Mutations at the interface of an antibody Fv with a histidine triad nucleotide-binding protein

The starting design is an antibody Fv that sits against a helix and the neighbouring strands and loops of its target, a histidine triad nucleotide-binding protein from Bacillota. All structures and binding outcomes described here are computed, and none is measured.

The target sequence is MDCLFCKIVAGEIPSKIVYEDDLILGFQDISPVAPFHTLFITKAHYANINELSHQPEELAALFAAIRKYTLHEGLADDGFRVVSNTGLRAQQSVNHVHIHVIGGRDLQWPPG

The starting Fv, numbered sequentially along each chain, is VH: DVQLKQSGPGLVQPSQSLSITCTVSGFSLTDYAVHWVRQSPGKGLEWLGVIYRNGRTTYNAAFISRLTISKDNSKSQVFFKMNSLQANDTGIYYCGRLFGIYGLDYWGQGTSVTVSS VL: DIQMTQTTSSLSASLGDRVTISCRASQDIDNDVNWYQQKPDGTVKLLIYYAKYLHSGVPSRFSGSGSGTDYSLTISNLEQEDIATYFCQQDDEFPLTFGGGTKLEIK

Computed backbone of the complex, before any changes:
Amino acid sequence: MDCLFCKIVAGEIPSKIVYEDDLILGFQDISPVAPFHTLFITKAHYANINELSHQPEELAALFAAIRKYTLHEGLADDGFRVVSNTGLRAQQSVNHVHIHVIGGRDLQWPPG
Amino acid sequence: DVQLKQSGPGLVQPSQSLSITCTVSGFSLTDYAVHWVRQSPGKGLEWLGVIYRNGRTTYNAAFISRLTISKDNSKSQVFFKMNSLQANDTGIYYCGRLFGIYGLDYWGQGTSVTVSS
Amino acid sequence: DIQMTQTTSSLSASLGDRVTISCRASQDIDNDVNWYQQKPDGTVKLLIYYAKYLHSGVPSRFSGSGSGTDYSLTISNLEQEDIATYFCQQDDEFPLTFGGGTKLEIK
């Protein structure tokens, strides 16, 4: 598979892993936009959240991982934002579904 | 090597405050949360609270009125202070490093605290 | 608060035995359970995290299993150094809570 995130899952590309289970990998974004900026991905390859939505076990596992991460990093109390970019107009640069978890500072509205 | 070394008094009189310093080495307090747990004959292991990487805290509701956890990242020190100690606060107090988001992989040696009348 | 119950407080076994220590949560904790070993000198080590993953440096004779409310720690070839008290602990929600412990002795 010629997918950057599949290579990270396989250990072929190094990353700073902050969460891992059988289905999900969480790792730090290499270009963070906030003091906390973590990517959560399914280990299996799906292009975006619409594709993933047909996989209820993996979808639930993804958000359970985010819940656990934000609880134990203090972001649940502090506040955080999840972002999933789908398609070119939303600036999706990797065609493997990922959720940005962003926090640790005041976040602005509107988002884009 | 990862280490957490605890200091502080072992004997405390009723109504006094307990202060423990947890000095860490082999990791940065900006990368790991530190939790506090005590062990007592009556209640076993009890979680007391956590100080997160960013310095914010969450306390066990049973202790929130008398517990303060703080840190100095540059000195690699976490500070534990609990006020108004009573006999049932007797026990061993531990600091522990959170391993990512999973569990406490390294624990301090413990601070034995006896509250006598 | 989530209550963690270890109904066996003390367990005796022989060297080489397979030993299983049980832990029950008062509600489904979705594998958010860790296992710790406390040696007689008070030293505490993380053995298993997220129900089944072996922490680095822990011998492979230790394993974790379970789901929902019921979880187990297994030692498959008991050694003298395994004399300790074993605690389960949930981290599904705050406050973090521990089981009462199971003290393992060699007979």

Heavy-chain CDR-H2 lies over target H72, E73, G74 and F36, with salt bridges from its R53 to target E73 and its R56 to target D78. In CDR-H3, heavy-chain I101 rests against target Y19, K68, Y69 and H72. Light-chain D32, D91 and D92 pair with the target's basic R67 and K68, light-chain F94 covers target L71, and CDR-L2 meets the acidic target loop at D21 and D22. Each design is compared with the parent sequence, the best one up to that point.

With light-chain E93D/L96F, affinity for the target is predicted to increase. The leucine only grazes target H72, whereas the phenylalanine lies against it, while position 93 stays marginal to target R67 and L71. Aromatic packing with the histidine is the likelier source of the gain, although the mutations are not separated. Both are carried forward.

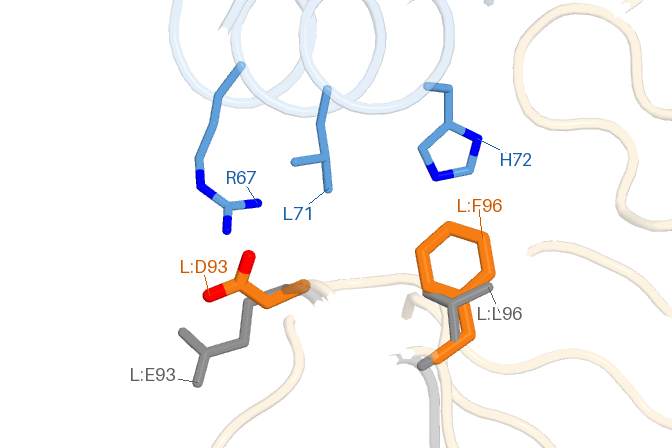
Light-chain L96F and E93D beside target R67, L71 and H72, with old side chains in gray, new ones in orange and target residues in blue. Only one of the repeated predictions is pictured each time, with dashes for its possible hydrogen bonds; a bond that most other predictions lack is treated as absent in the text.

The heavy-chain A33S/Y52F/G100V variant is expected to bind more strongly than the parent sequence. Glycine offers only a backbone hydrogen bond to target H72, but valine brings a side chain into contact with target Y69, H72 and E73. Heavy-chain F52 keeps the tyrosine's contacts, and S33 newly brushes target H72. Fuller packing around the helix plausibly helps, and all three mutations enter the parent sequence.

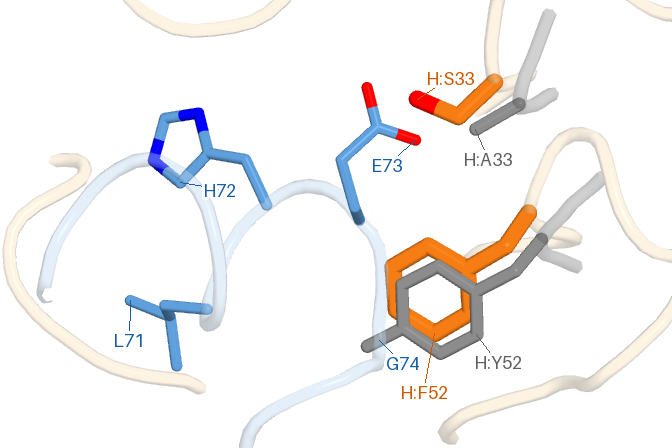
Heavy-chain Y52F and A33S with target L71, H72, E73 and G74.

Evaluated next, heavy-chain R56Y with light-chain Y50W/D93S binds more weakly in the model. The tyrosine still reaches target D78, but a hydrogen bond replaces the arginine's salt bridge. Light-chain W50 meets target D21 as before, and position 93 remains peripheral. The loss of a positive charge beside an acidic patch may account for the decline.

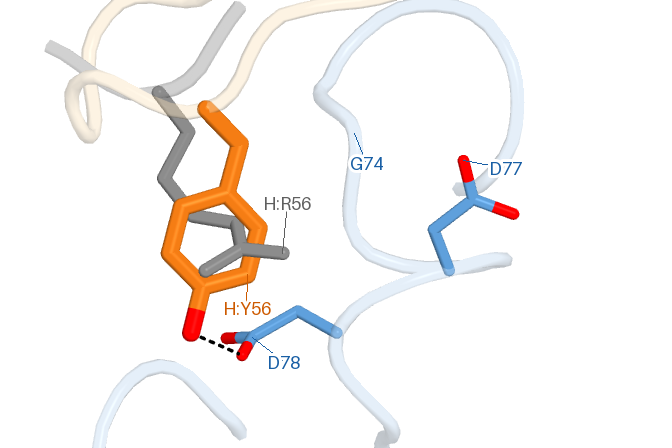
Heavy-chain R56Y with target G74, D77 and D78.

When heavy-chain I101P is combined with light-chain Y53R, predicted affinity decreases. The proline keeps contact with target Y19 and adds K68, though it may constrain the loop. The arginine turns a hydrogen bond with target D22 into a salt bridge, but approaches the like charge of target K43, and light-chain K52 loses its own bridge to D22. The added charge thus appears to displace an existing pair.

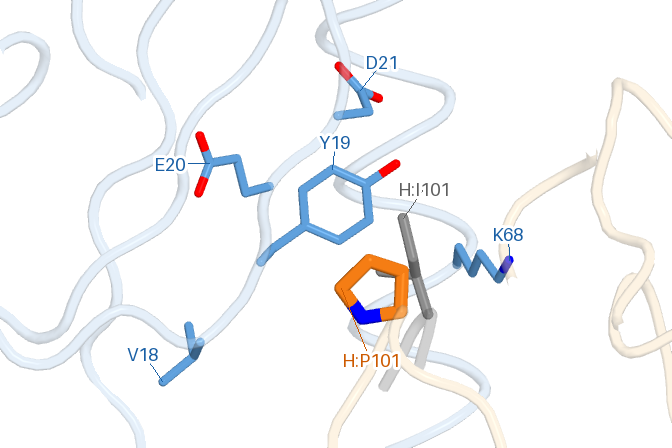
Heavy-chain I101P with target V18, Y19, E20, D21 and K68.

The variant carrying heavy-chain F52R/V100I and light-chain D92E is expected to bind far more weakly than the parent sequence. The arginine retains the phenylalanine's partners and hydrogen-bonds to the backbone of target H72, yet neighbouring heavy-chain R53 loses its packing with target F36 and E73, as does R56 with target D78. Heavy-chain I100 leaves the helix for target V18 and Y19, while light-chain E92 preserves the bonds to target R67. A further arginine may crowd an already basic CDR-H2.

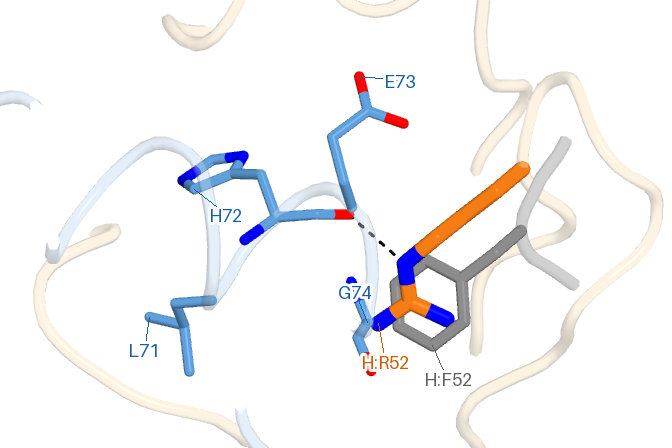
Heavy-chain F52R with target L71, H72, E73 and G74.

Evaluated together, heavy-chain D31G/R53E and light-chain D91Y give much weaker predicted binding. Each removes a salt bridge: heavy-chain D31 with target K16, heavy-chain R53 with target E73, and light-chain D91 with target K68. The new glutamate also gives up target F36 and places a negative charge near E73. Repulsion probably compounds the lost attractions.

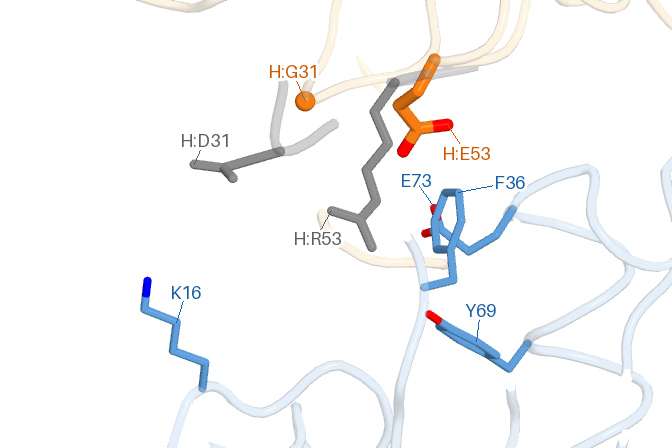
Heavy-chain R53E and D31G with target K16, F36, Y69 and E73.

With light-chain D91S/D93S, affinity is predicted to fall. Serine at 91 keeps the backbone hydrogen bond to target H72, but loses the aspartate's packing there and its salt bridge to target K68. Light-chain Y50 gains a hydrogen bond to that lysine, apparently without compensating. Position 93 only skims target L71 either way, which makes position 91 the more likely cause.

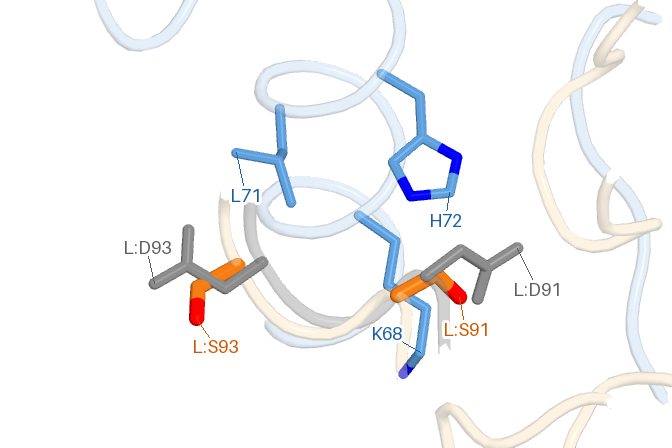
Light-chain D91S and D93S with target K68, L71 and H72.

The light-chain Y50N/F96H variant is expected to show weaker binding than the parent sequence. The short asparagine hardly reaches target D21, against which the tyrosine rests. The histidine exchanges packing with target H72 for a hydrogen bond, and heavy-chain V100 loses target Y69 and E73. The polar replacements seem a poor substitute for the broad surfaces of the original rings.

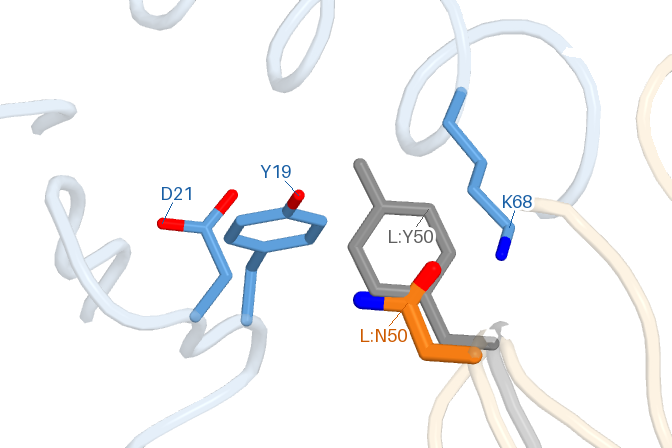
Light-chain Y50N with target Y19, D21 and K68.

Evaluated as a pair, heavy-chain R53Y and light-chain D30L bind far more weakly in the model. The tyrosine keeps target F36 and hydrogen-bonds to target D78, but the salt bridge to target E73 disappears, and heavy-chain F52 and N54 lose target H72 and F36, respectively. Light-chain D30 has only a faint contact with target A64 to lose. As with R53E, the result suggests that this site needs a positive charge.

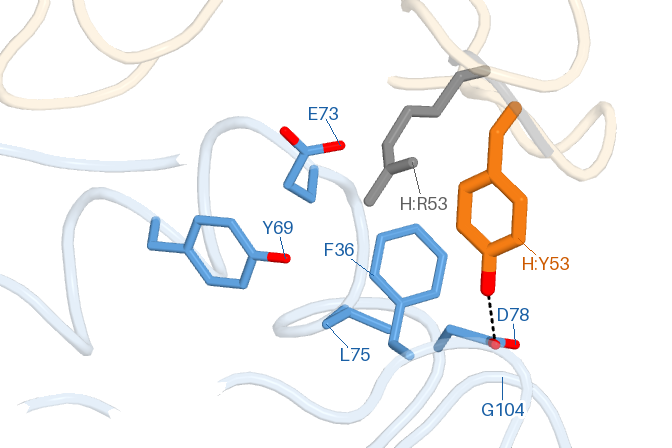
Heavy-chain R53Y with target F36, Y69, E73, L75, D78 and G104.

With heavy-chain D31E/L98I/F99L, predicted affinity stays about the same. Glutamate preserves the salt bridge to target K16, while positions 98 and 99 lose their hold on target H72 and V18. Other CDR-H3 residues pick up those same partners, which may explain the tolerance. The parent sequence is retained.

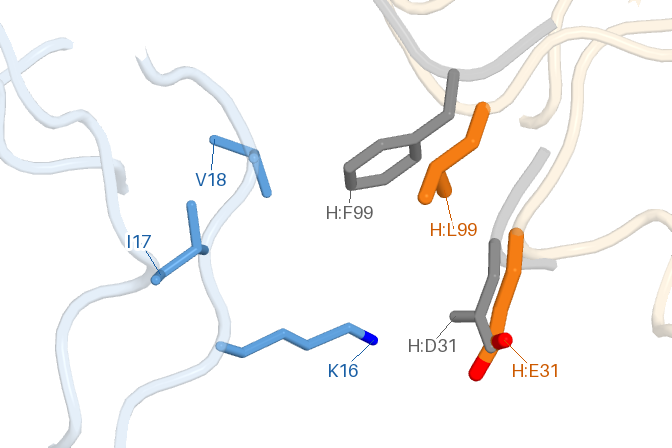
Heavy-chain D31E and F99L with target K16, I17 and V18.

The heavy-chain F52Y/L98V variant is expected to bind on a par with the parent sequence. Either ring at 52 covers target H72, E73 and G74, so the hydroxyl seems to matter little. The shorter valine at 98 no longer contacts target H72, but heavy-chain V100 and I101 gain interactions with it.

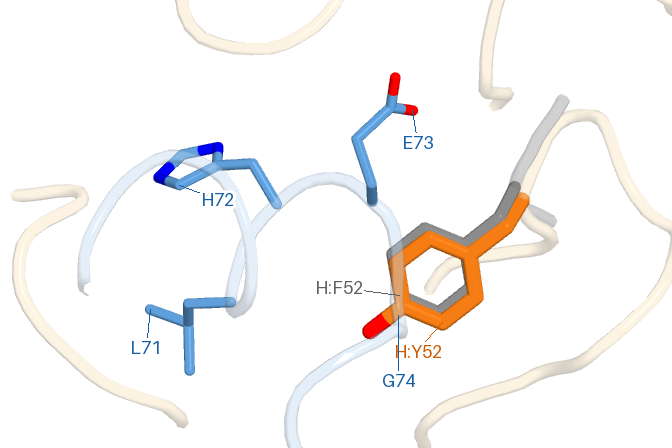
Heavy-chain F52Y with target L71, H72, E73 and G74.

Evaluated in turn, heavy-chain L98E/V100Y/Y102K is predicted to bind about as strongly as the parent sequence. The glutamate adds a hydrogen bond to target H72. The tyrosine at 100 trades the helix for target V18, while heavy-chain I101 takes over target Y69 and H72, and position 102 loses only a glancing contact with target E20. CDR-H3 appears able to share out its packing in several ways.

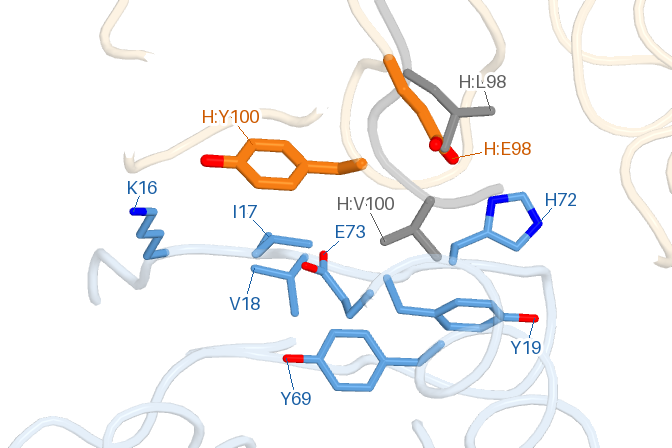
Heavy-chain V100Y and L98E with target K16, I17, V18, Y19, Y69, H72 and E73.

With heavy-chain N54L/L98Q/V100L, affinity is predicted to hold steady. Leucine at 54 meets target F36 as asparagine does, and glutamine at 98 only brushes target H72. Leucine at 100 keeps target Y69 and E73, adds V18, and bonds to H72 through its backbone. Light-chain D91 loses its salt bridge to target K68, but light-chain D30 forms one, perhaps preserving the charge balance.

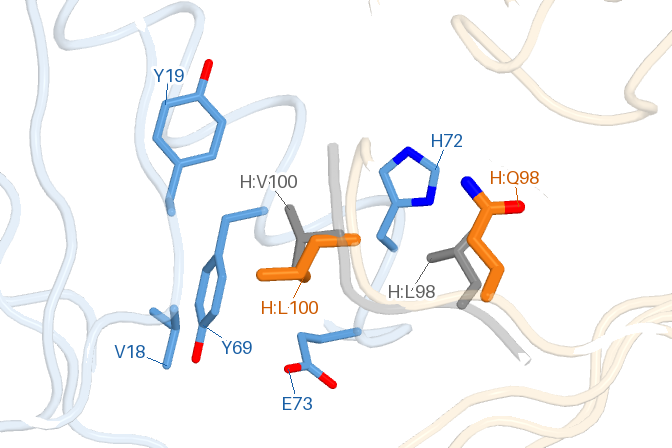
Heavy-chain V100L and L98Q with target V18, Y19, Y69, H72 and E73.

The variant with heavy-chain R53K/Y102F and light-chain D32E is expected to bind more weakly than the parent sequence. Lysine keeps the salt bridge to target E73 but loses target F36, suggesting that the arginine's broad, flat end matters along with its charge. Light-chain E32 still touches target K68 but loses the aspartate's bridges to target R67 and K68. Heavy-chain position 102 has little contact to give up.

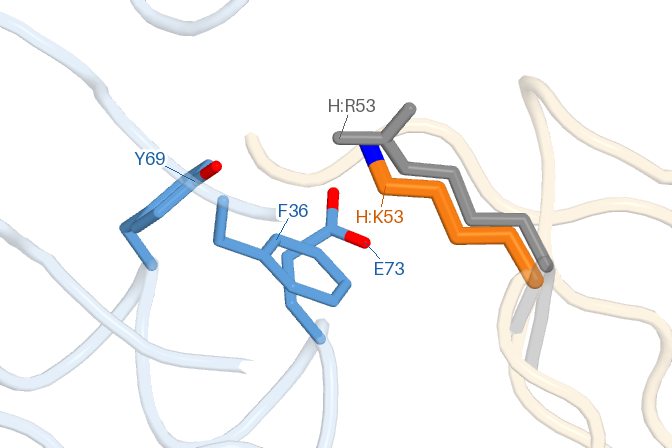
Heavy-chain R53K with target F36, Y69 and E73.

Evaluated jointly, heavy-chain N54A/F99E and light-chain D30N leave modelled binding essentially unchanged. The heavy-chain mutations remove contacts with target F36 and V18, and light-chain position 30 remains at the fringe near target A64. Heavy-chain I101 takes up V18, and light-chain D93 replaces D32 in pairing with target R67. The mutated side chains therefore appear dispensable.

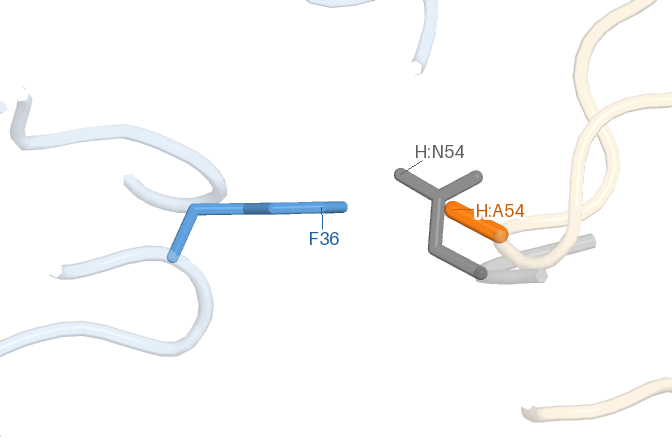
Heavy-chain N54A with target F36.

When heavy-chain I101F accompanies light-chain K52Y, predicted affinity drops. The phenylalanine extends beyond target Y19 to the acidic E20 and D21, and light-chain Y50 loses its contact with D21. The tyrosine at light-chain 52 makes no lasting contact where the lysine pairs with target D22. Both crowding and the missing salt bridge could contribute.

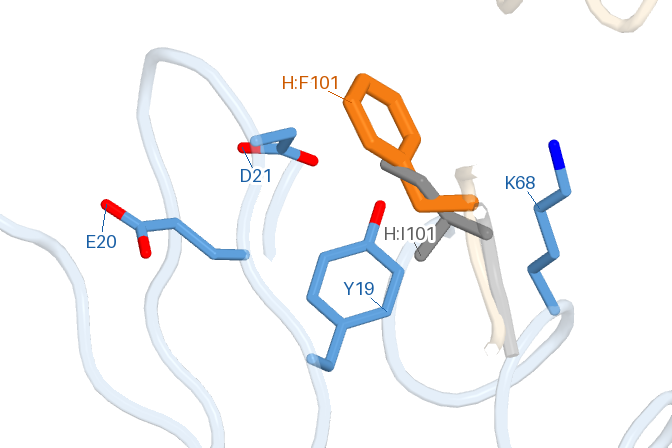
Heavy-chain I101F with target Y19, E20, D21 and K68.

The variant combining heavy-chain L98D and light-chain D32N is expected to bind more strongly than the parent sequence. The aspartate keeps the leucine's contact with target H72 and adds a hydrogen bond, while heavy-chain V100 gains target K68 and a backbone bond to H72. The asparagine replaces salt bridges to target R67 and K68 with a hydrogen bond to K68, so those bridges seem inessential and may not explain the D32E design either. Glutamate at 98 also bonds to H72 in a design with no predicted gain, so the contacts explain this result only in part. Both mutations are kept.

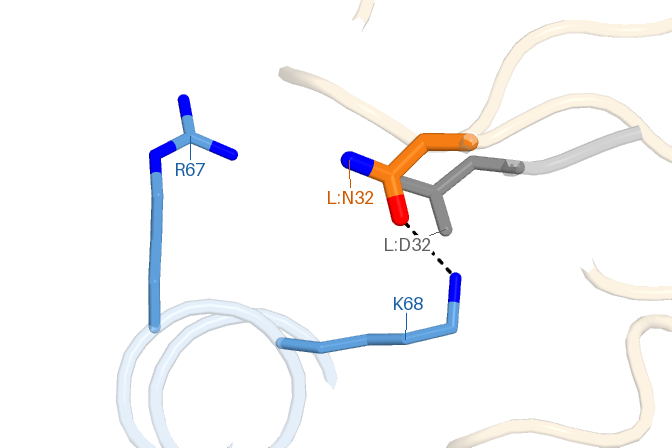
Light-chain D32N with target R67 and K68.

This design is the best overall, with a confidently modelled interface and far stronger predicted binding than the start. It carries heavy-chain A33S/Y52F/L98D/G100V and light-chain D32N/E93D/L96F.

Its sequence is VH: DVQLKQSGPGLVQPSQSLSITCTVSGFSLTDYSVHWVRQSPGKGLEWLGVIFRNGRTTYNAAFISRLTISKDNSKSQVFFKMNSLQANDTGIYYCGRDFVIYGLDYWGQGTSVTVSS VL: DIQMTQTTSSLSASLGDRVTISCRASQDIDNNVNWYQQKPDGTVKLLIYYAKYLHSGVPSRFSGSGSGTDYSLTISNLEQEDIATYFCQQDDDFPFTFGGGTKLEIK

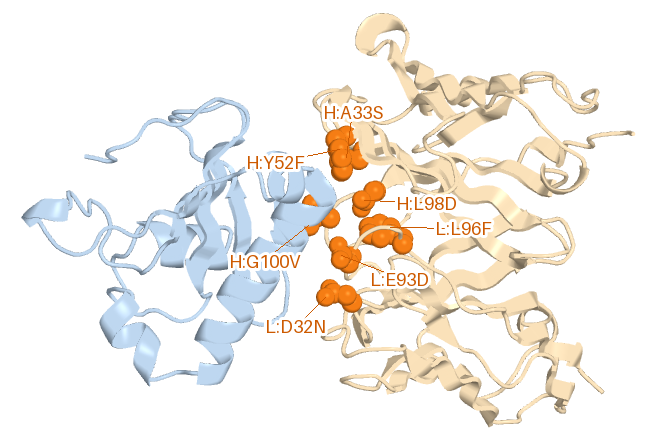
The final complex, with the target in pale blue, the binder in pale orange and the side chains that differ from the start as orange spheres.

Taken together, the predictions favor a binder that encloses target H72. They support aromatic rings at heavy-chain 52 and light-chain 96, a nonpolar side chain such as valine at heavy-chain 100, and aspartate at heavy-chain 98 together with asparagine at light-chain 32. Around this centre they favor matched charges: heavy-chain R53 against target E73 and F36, heavy-chain R56 against target D77 and D78, light-chain K52 against target D22, and light-chain D91 and D92 against target K68 and R67. Heavy-chain 54 and 99 appear permissive.

The predictions disfavor replacing heavy-chain R53, even with lysine, adding arginine at heavy-chain 52 or light-chain 53, substituting proline or phenylalanine for heavy-chain I101, and making light-chain 50 and 96 smaller and more polar. Because every design changes several residues at once, these preferences for individual positions remain inferences.